# Mutating a minibinder against a bacterial carrier domain-containing protein

The target is a bacterial carrier domain-containing protein, possibly a single domain of it.

Target sequence: MDSLDTKVKNIIAGILGVSVENINDDTAIGDLVEWDSLHHIHIIAAIEKEFGFRFTPDVMMDLEDVSDIVSATEERAGK

Starting binder sequence: SAMVDSIARALYVLLRDAIDTDDPRELESYLRQVEERYGILKELEDPGNREISDLIMLARRIMRAIREILAAQ

Folding the sequences together gives this model.
Amino acid sequence: MDSLDTKVKNIIAGILGVSVENINDDTAIGDLVEWDSLHHIHIIAAIEKEFGFRFTPDVMMDLEDVSDIVSATEERAGK
Amino acid sequence: SAMVDSIARALYVLLRDAIDTDDPRELESYLRQVEERYGILKELEDPGNREISDLIMLARRIMRAIREILAAQ
Repeated sequence: MDSLDTKVKNIIAGILGVSVENINDDTAIGDLVEWDSLHHIHIIAAIEKEFGFRFTPDVMMDLEDVSDIVSATEERAGK
Repeated sequence: SAMVDSIARALYVLLRDAIDTDDPRELESYLRQVEERYGILKELEDPGNREISDLIMLARRIMRAIREILAAQ
């Protein structure tokens, strides 16, 4: 069983084309060369699709690291 | 600034919406909206302003991506 944290990390790693071992809770946009603004939005869109909700633009702009994304997703998933 | 923040929000939403559709009419509308914001950013372009330069680059990448999808249709 994959936790929500694990699912989010796998999505990020897949979008960025990196090993999930490179993705920690404090890894953020800009910490990896692959994680630029374009890929960041692809990650967000993939999260929305996987968990069946949409972030508002203000929340979307505030998501920087994995823990931000996990917390915001936990808040909205299954609602 | 508030204007630049509003443009950034619009670009992010336009990219997200473009990812979610295969409809060429919607993609053409999104492309025009990105092009509009790109034009505003170019008017504001300042070599010393990294935020505006980054948004110009993002807008160019979004336009390229949408044009490639449309060309493949």

All structures and effects on binding described here are computed predictions, not measurements.

## Candidate 1: R to Y at position 16, I to N at position 19, L to G at position 58

Put simply, these mutations are predicted to make the binder stick less tightly than the starting design, which remains the template. In the template's first helix, R16 forms a salt bridge with target E48, and I19 rests against target H42 and A45. Binder L58, in helix 3, only grazes the target. The candidate cannot be placed reliably, but lost charge, lost hydrophobic packing and a helix loosened by glycine are all plausible causes.

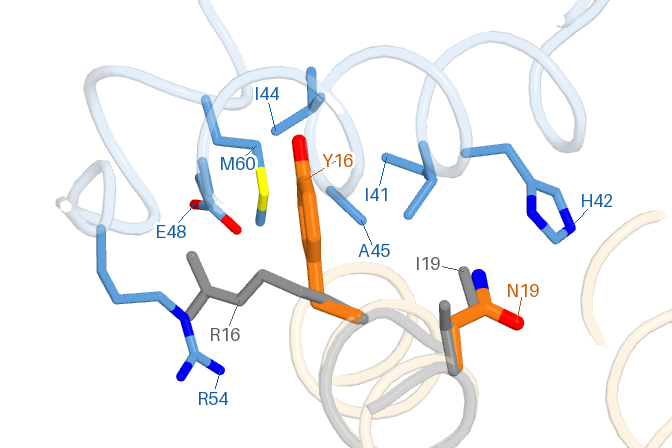
R to Y at position 16 and I to N at position 19, overlaid on the template's pose near target H42, A45 and E48, with old side chains gray, new ones orange and target residues blue. The close-ups each come from a single predicted structure, whose polar contacts are dashed; the discussion ignores those that don't recur across predictions.

## Candidate 2: V to I at position 13, R to S at position 61

This pair weakens predicted binding and is set aside. In the template, V13 sits against target P57, while R61 pairs with target D36 and leans on target L38. Isoleucine adds bulk, and serine is too short and uncharged to replace arginine. Without a dependable model of the complex, neither mutation can be singled out.

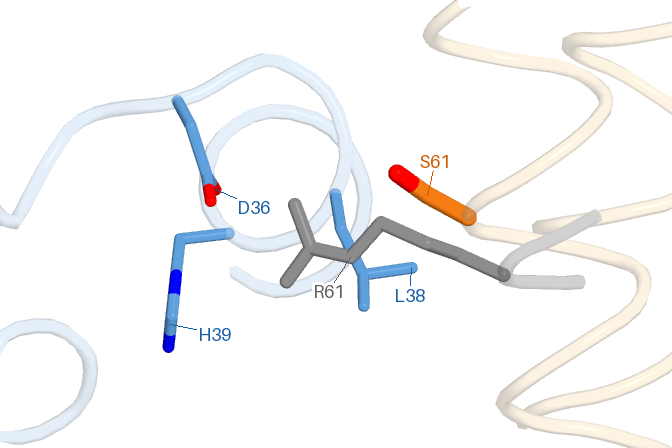
R to S at position 61, beside target D36, L38 and H39.

## Candidate 3: Y to F at position 12, R to N at position 16

If these mutations go ahead, the template is expected to remain the better binder. Its Y12 lies against target I41 and M61, and phenylalanine keeps that ring but drops the hydroxyl. Asparagine lacks the charge and reach with which binder R16 engages target E48 and M60. That looks like the larger loss, although the candidate's position on the target is uncertain.

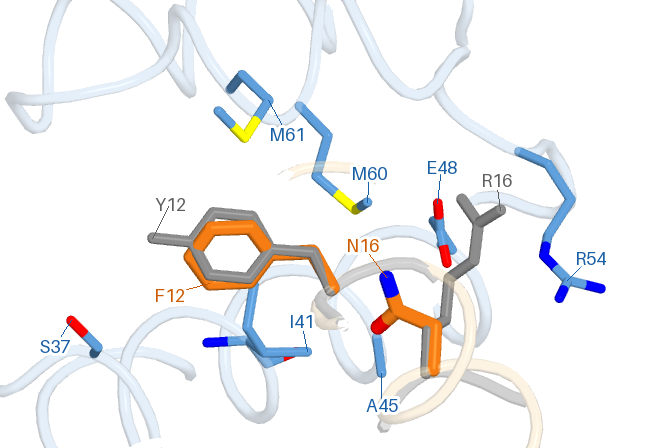
R to N at position 16 and Y to F at position 12, overlaid on the template's pose near target I41, E48, M60 and M61.

## Candidate 4: L to I at position 15, D to Q at position 20, R to F at position 61

The combination appears detrimental to modelled binding and is not kept. It removes the charges behind two salt bridges, binder D20 to target R54 and binder R61 to target D36. It also puts a β-branched residue where binder L15 meets target L38 and I41. No trustworthy complex emerges to show which change matters.

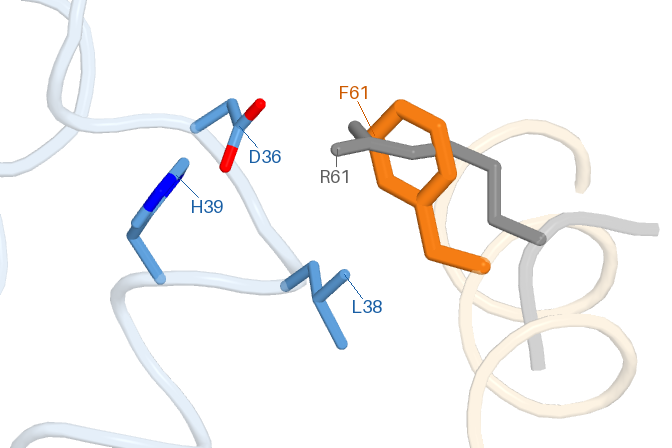
R to F at position 61, with target D36, L38 and H39.

## Candidate 5: Y to F at position 12, V to W at position 13

Put simply, this binder is expected to hold the target less tightly than the template does. Tryptophan may be too large for the place binder V13 occupies against target P57. However, the binding geometry is unresolved, and both candidates with F12 fare worse, so the missing hydroxyl could also contribute.

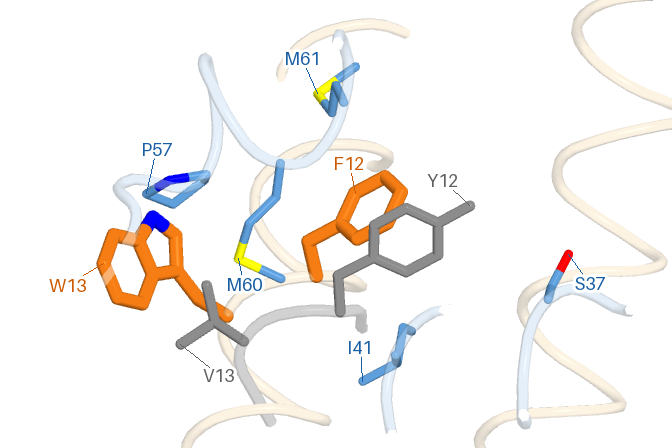
Y to F at position 12 and V to W at position 13, near target I41, P57 and M61.

## Candidate 6: I to Q at position 19, L to V at position 58

These mutations weaken computed binding, and the template stands. Glutamine brings a polar amide to the spot where binder I19 covers target H42 and A45, much as asparagine does in candidate 1. This suggests a hydrophobic preference, though both candidates also alter binder L58 and neither docks convincingly.

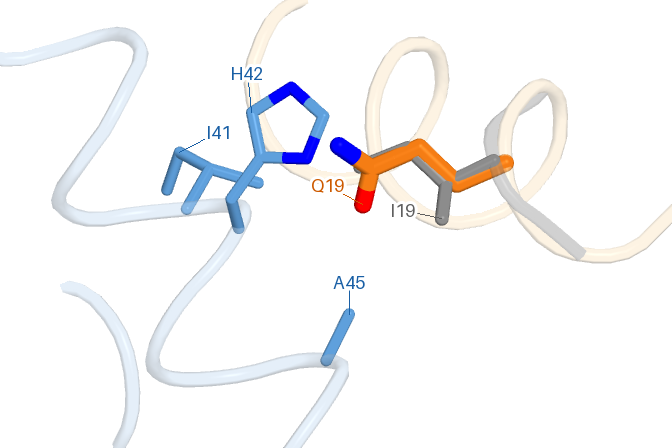
I to Q at position 19, overlaid on the template's pose beside target I41, H42 and A45.

## Candidate 7: D to R at position 5, A to F at position 65

If this pair goes ahead, the template is predicted to be far outperformed. Neither original residue holds a steady contact with the target. In helix 1, the new R5 forms salt bridges with target D58 and D62 and lies along target M61. In helix 3, F65 reaches target H42. Binder Y12 also gains contact with target M60.

A positive charge replaces a negative one beside an acidic patch, and a large ring spans a gap that alanine cannot. Either could explain the gain, and both carry forward in the new template.

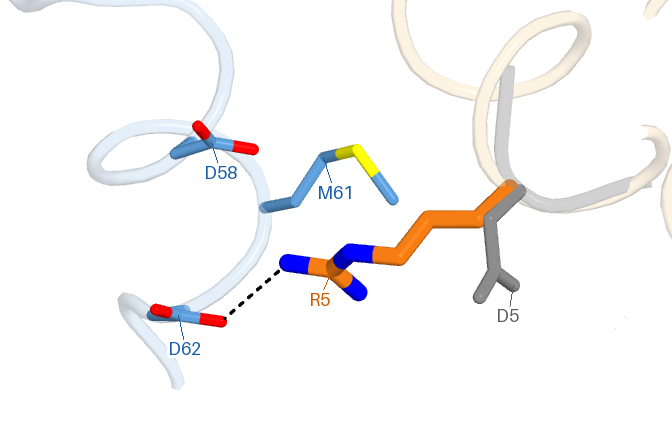
D to R at position 5, with target D58, M61 and D62.

## Candidate 8: D to R at position 17, I to V at position 19, R to N at position 61

This set appears severely detrimental to predicted binding and is dropped. Binder position 17 loses its salt bridge with target R54, as expected on reversing the charge. The smaller V19 only brushes target I41, where isoleucine also covers target H42 and A45, and binder N61 gives up the salt bridge with target D36. Binder R5 and R9 lose contacts too, suggesting that the disturbance spreads along helix 1.

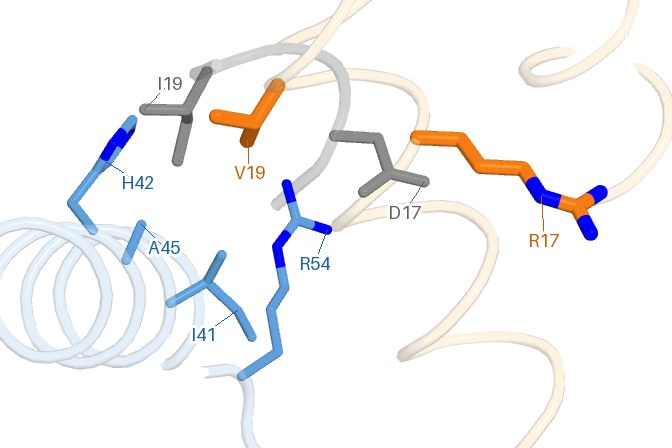
I to V at position 19 and D to R at position 17, near target I41, H42, A45 and R54.

## Candidate 9: R to K at position 9, Y to W at position 12, I to E at position 19

Put simply, these mutations leave the binder sticking far less tightly than the template in the prediction. Binder R9 pairs with target D58 and lies across target P57 and M61, a role that lysine may fill imperfectly. Tryptophan may crowd target M60 and M61, while glutamate puts a charge against hydrophobic target I41. These remain inferences, since no reliable arrangement is found.

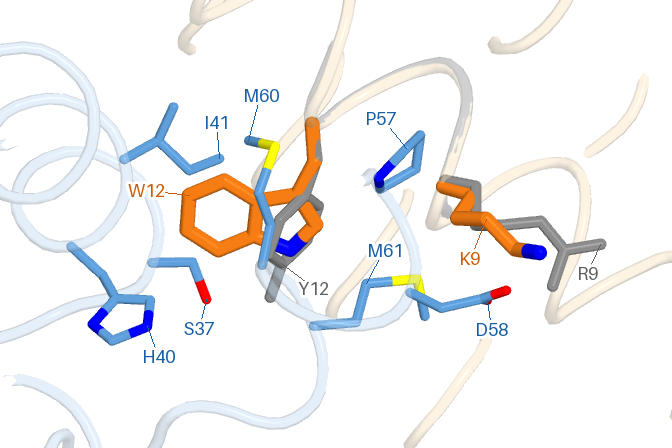
Y to W at position 12 and R to K at position 9, overlaid on the template's pose near target P57, D58, M60 and M61.

## Candidate 10: L to F at position 15, D to L at position 20

The two mutations weaken modelled binding, so the template is retained. Binder F15 keeps leucine's contacts with target L38 and I41 and adds target H42. Binder L20 trades a salt bridge with target R54 for packing against target A45 and K49. The contacts do not readily explain the decline, and they show that extra packing need not improve a design.

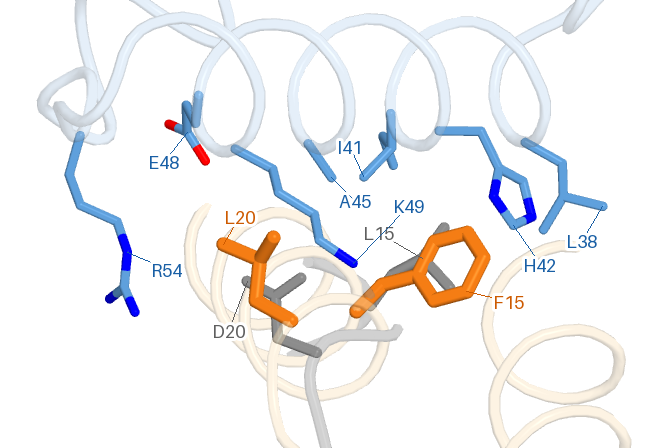
L to F at position 15 and D to L at position 20, among target L38, I41, H42, A45, K49 and R54.

## Candidate 11: R to L at position 5, Y to S at position 12, L to A at position 15

If these mutations are made, the template is expected to stay much the better binder. Leucine cannot pair with target D58 and D62, serine removes the ring lying on target I41, M60 and M61, and alanine offers less surface to target L38. The candidate's placement is uncertain, leaving each mutation's share unknown.

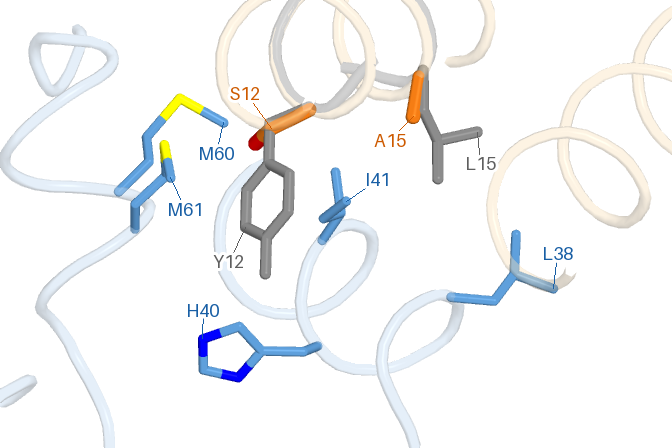
Y to S at position 12 and L to A at position 15, overlaid on the template's pose near target L38, I41, M60 and M61.

## Candidate 12: D to V at position 20, I to K at position 69

This pair appears beneficial to computed binding and joins the template. Binder D20 pairs with target R54 but also sits near the like charge of target E48. Neither V20 nor K69, in helix 3, contacts the target consistently. Relief of repulsion is possible, yet glutamine and leucine remove the same charge in candidates that fare worse, so the contacts leave this gain unexplained.

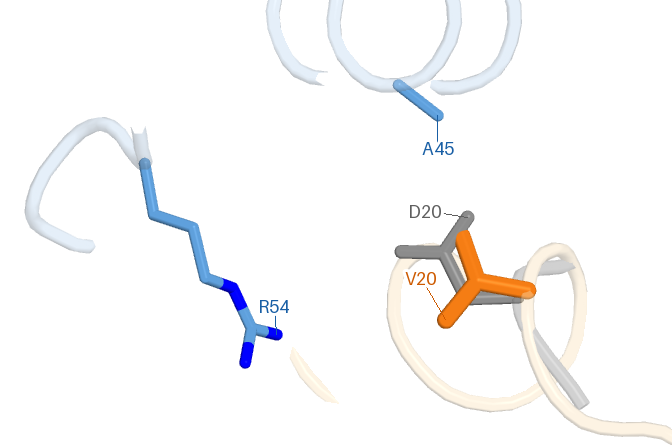
D to V at position 20, near target A45 and R54.

## Candidate 13: R to H at position 5, L to G at position 15, R to P at position 61

Put simply, these mutations are predicted to make the binder stick more tightly, and all three enter the template. Binder H5 stays against target M61 and exchanges a salt bridge with target D62 for a hydrogen bond to target D58. Binder G15 and P61 only skim the surface, and the salt bridge with target D36 disappears. Meanwhile, binder F65 gains target L38 and binder I19 loses target A45.

The result is surprising because glycine and proline usually destabilize helices. Smaller side chains may let the binder settle differently, but no mutation is tested alone.

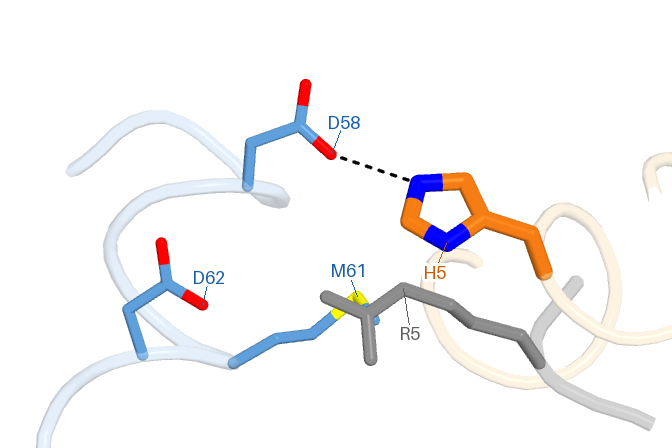
R to H at position 5, with target D58, M61 and D62.

## Candidate 14: G to A at position 15, E to K at position 35

These mutations have essentially no effect on predicted binding and are not adopted. Binder A15 restores packing against target I41, while position 35, in helix 2, makes no steady contact with either charge. The template therefore does not seem to depend on glycine specifically at position 15.

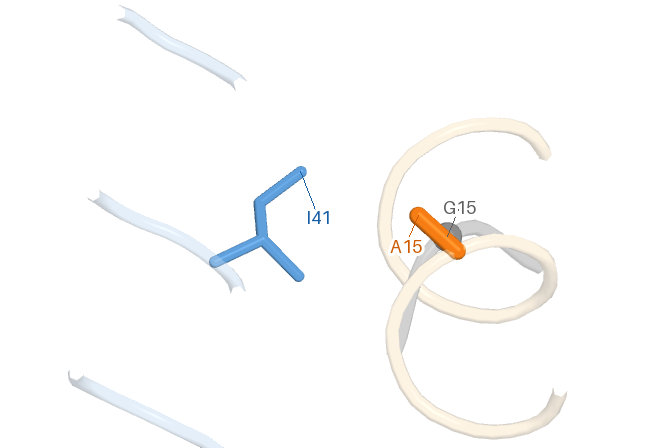
G to A at position 15, beside target I41.

## Candidate 15: I to L at position 62, F to Y at position 65

If this pair goes ahead, the template is expected to be roughly matched as a binder, so it stays. Binder L62 lets go of target I41, which binder L58 picks up. Binder Y65 keeps target H42 but loses target L38. Helix 3 seems to accommodate these conservative changes by redistributing its contacts.

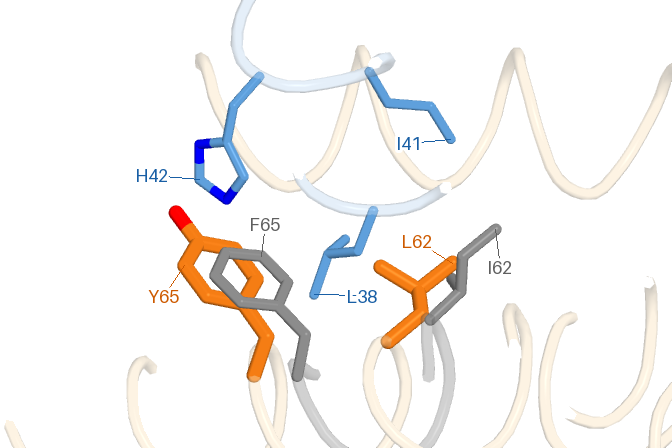
F to Y at position 65 and I to L at position 62, near target L38, I41 and H42.

## Candidate 16: H to D at position 5, D to W at position 17, P to V at position 61

The combination appears strongly detrimental to modelled binding and is discarded. Binder D5 loses histidine's contacts with target D58 and M61, plausibly through repulsion from the acidic patch. Binder W17 forfeits the salt bridge with target R54. New packing of binder V61 against target L38, and a hydrogen bond from binder R16 to the backbone of target F55, evidently do not compensate.

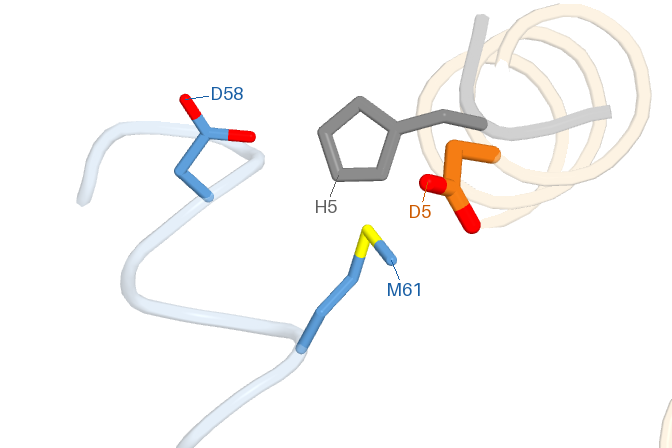
H to D at position 5, with target D58 and M61.

## Candidate 17: Y to L at position 12, R to M at position 16, F to M at position 65

Put simply, this binder is predicted to stick far less tightly than the template. It loses one aromatic ring from target M60 and M61 and another from target L38 and H42. Methionine at binder position 16 is long but cannot form a salt bridge with target E48. Hydrophobicity alone seems insufficient, though there is no dependable complex to inspect.

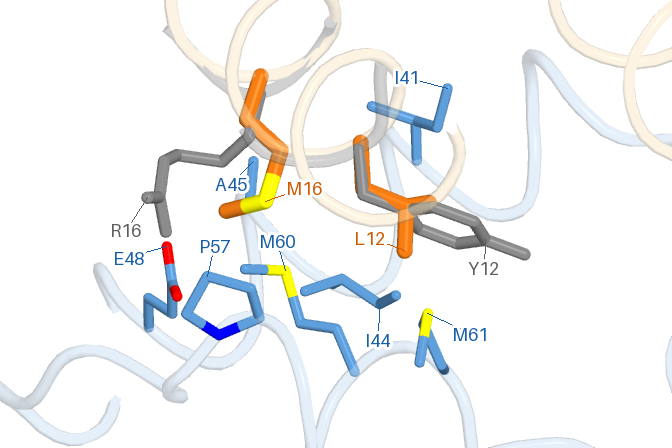
R to M at position 16 and Y to L at position 12, overlaid on the template's pose near target A45, E48, M60 and M61.

## What the target wants from a binder

Candidate 13 is the best overall, with far better predicted binding than the starting design. It differs by carrying H5, G15, V20, P61, F65 and K69.

Final binder sequence: SAMVHSIARALYVLGRDAIVTDDPRELESYLRQVEERYGILKELEDPGNREISDLIMLARPIMRFIREKLAAQ

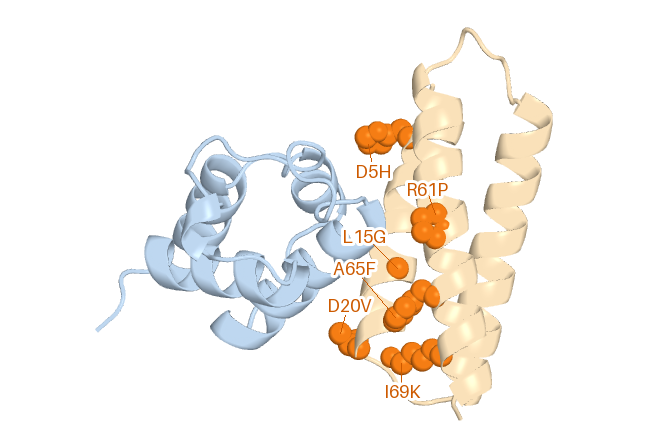
The final complex, with the target pale blue, the binder pale orange and side chains that differ from the start as orange spheres.

The predictions favor an interface carried mainly by binder helix 1. Histidine or arginine at position 5, together with R9, complements the acidic region around target D58. Further along, binder R16 pairs with target E48 and binder D17 with target R54. Hydrophobic packing comes from binder Y12 on target M60 and M61, binder V13 on target P57, and binder I19 on target I41 and H42. On helix 3, the favored residues are isoleucine or leucine at position 62 and an aromatic at position 65, facing target H42. Binder position 15 can be small, and positions 20 and 61 need not form salt bridges.

The predictions disfavor an acid at binder position 5, loss of charge at 16 or of the acid at 17, replacement of Y12, and polar or smaller residues at 19. Because every candidate combines mutations, these preferences are inferred from the series as a whole.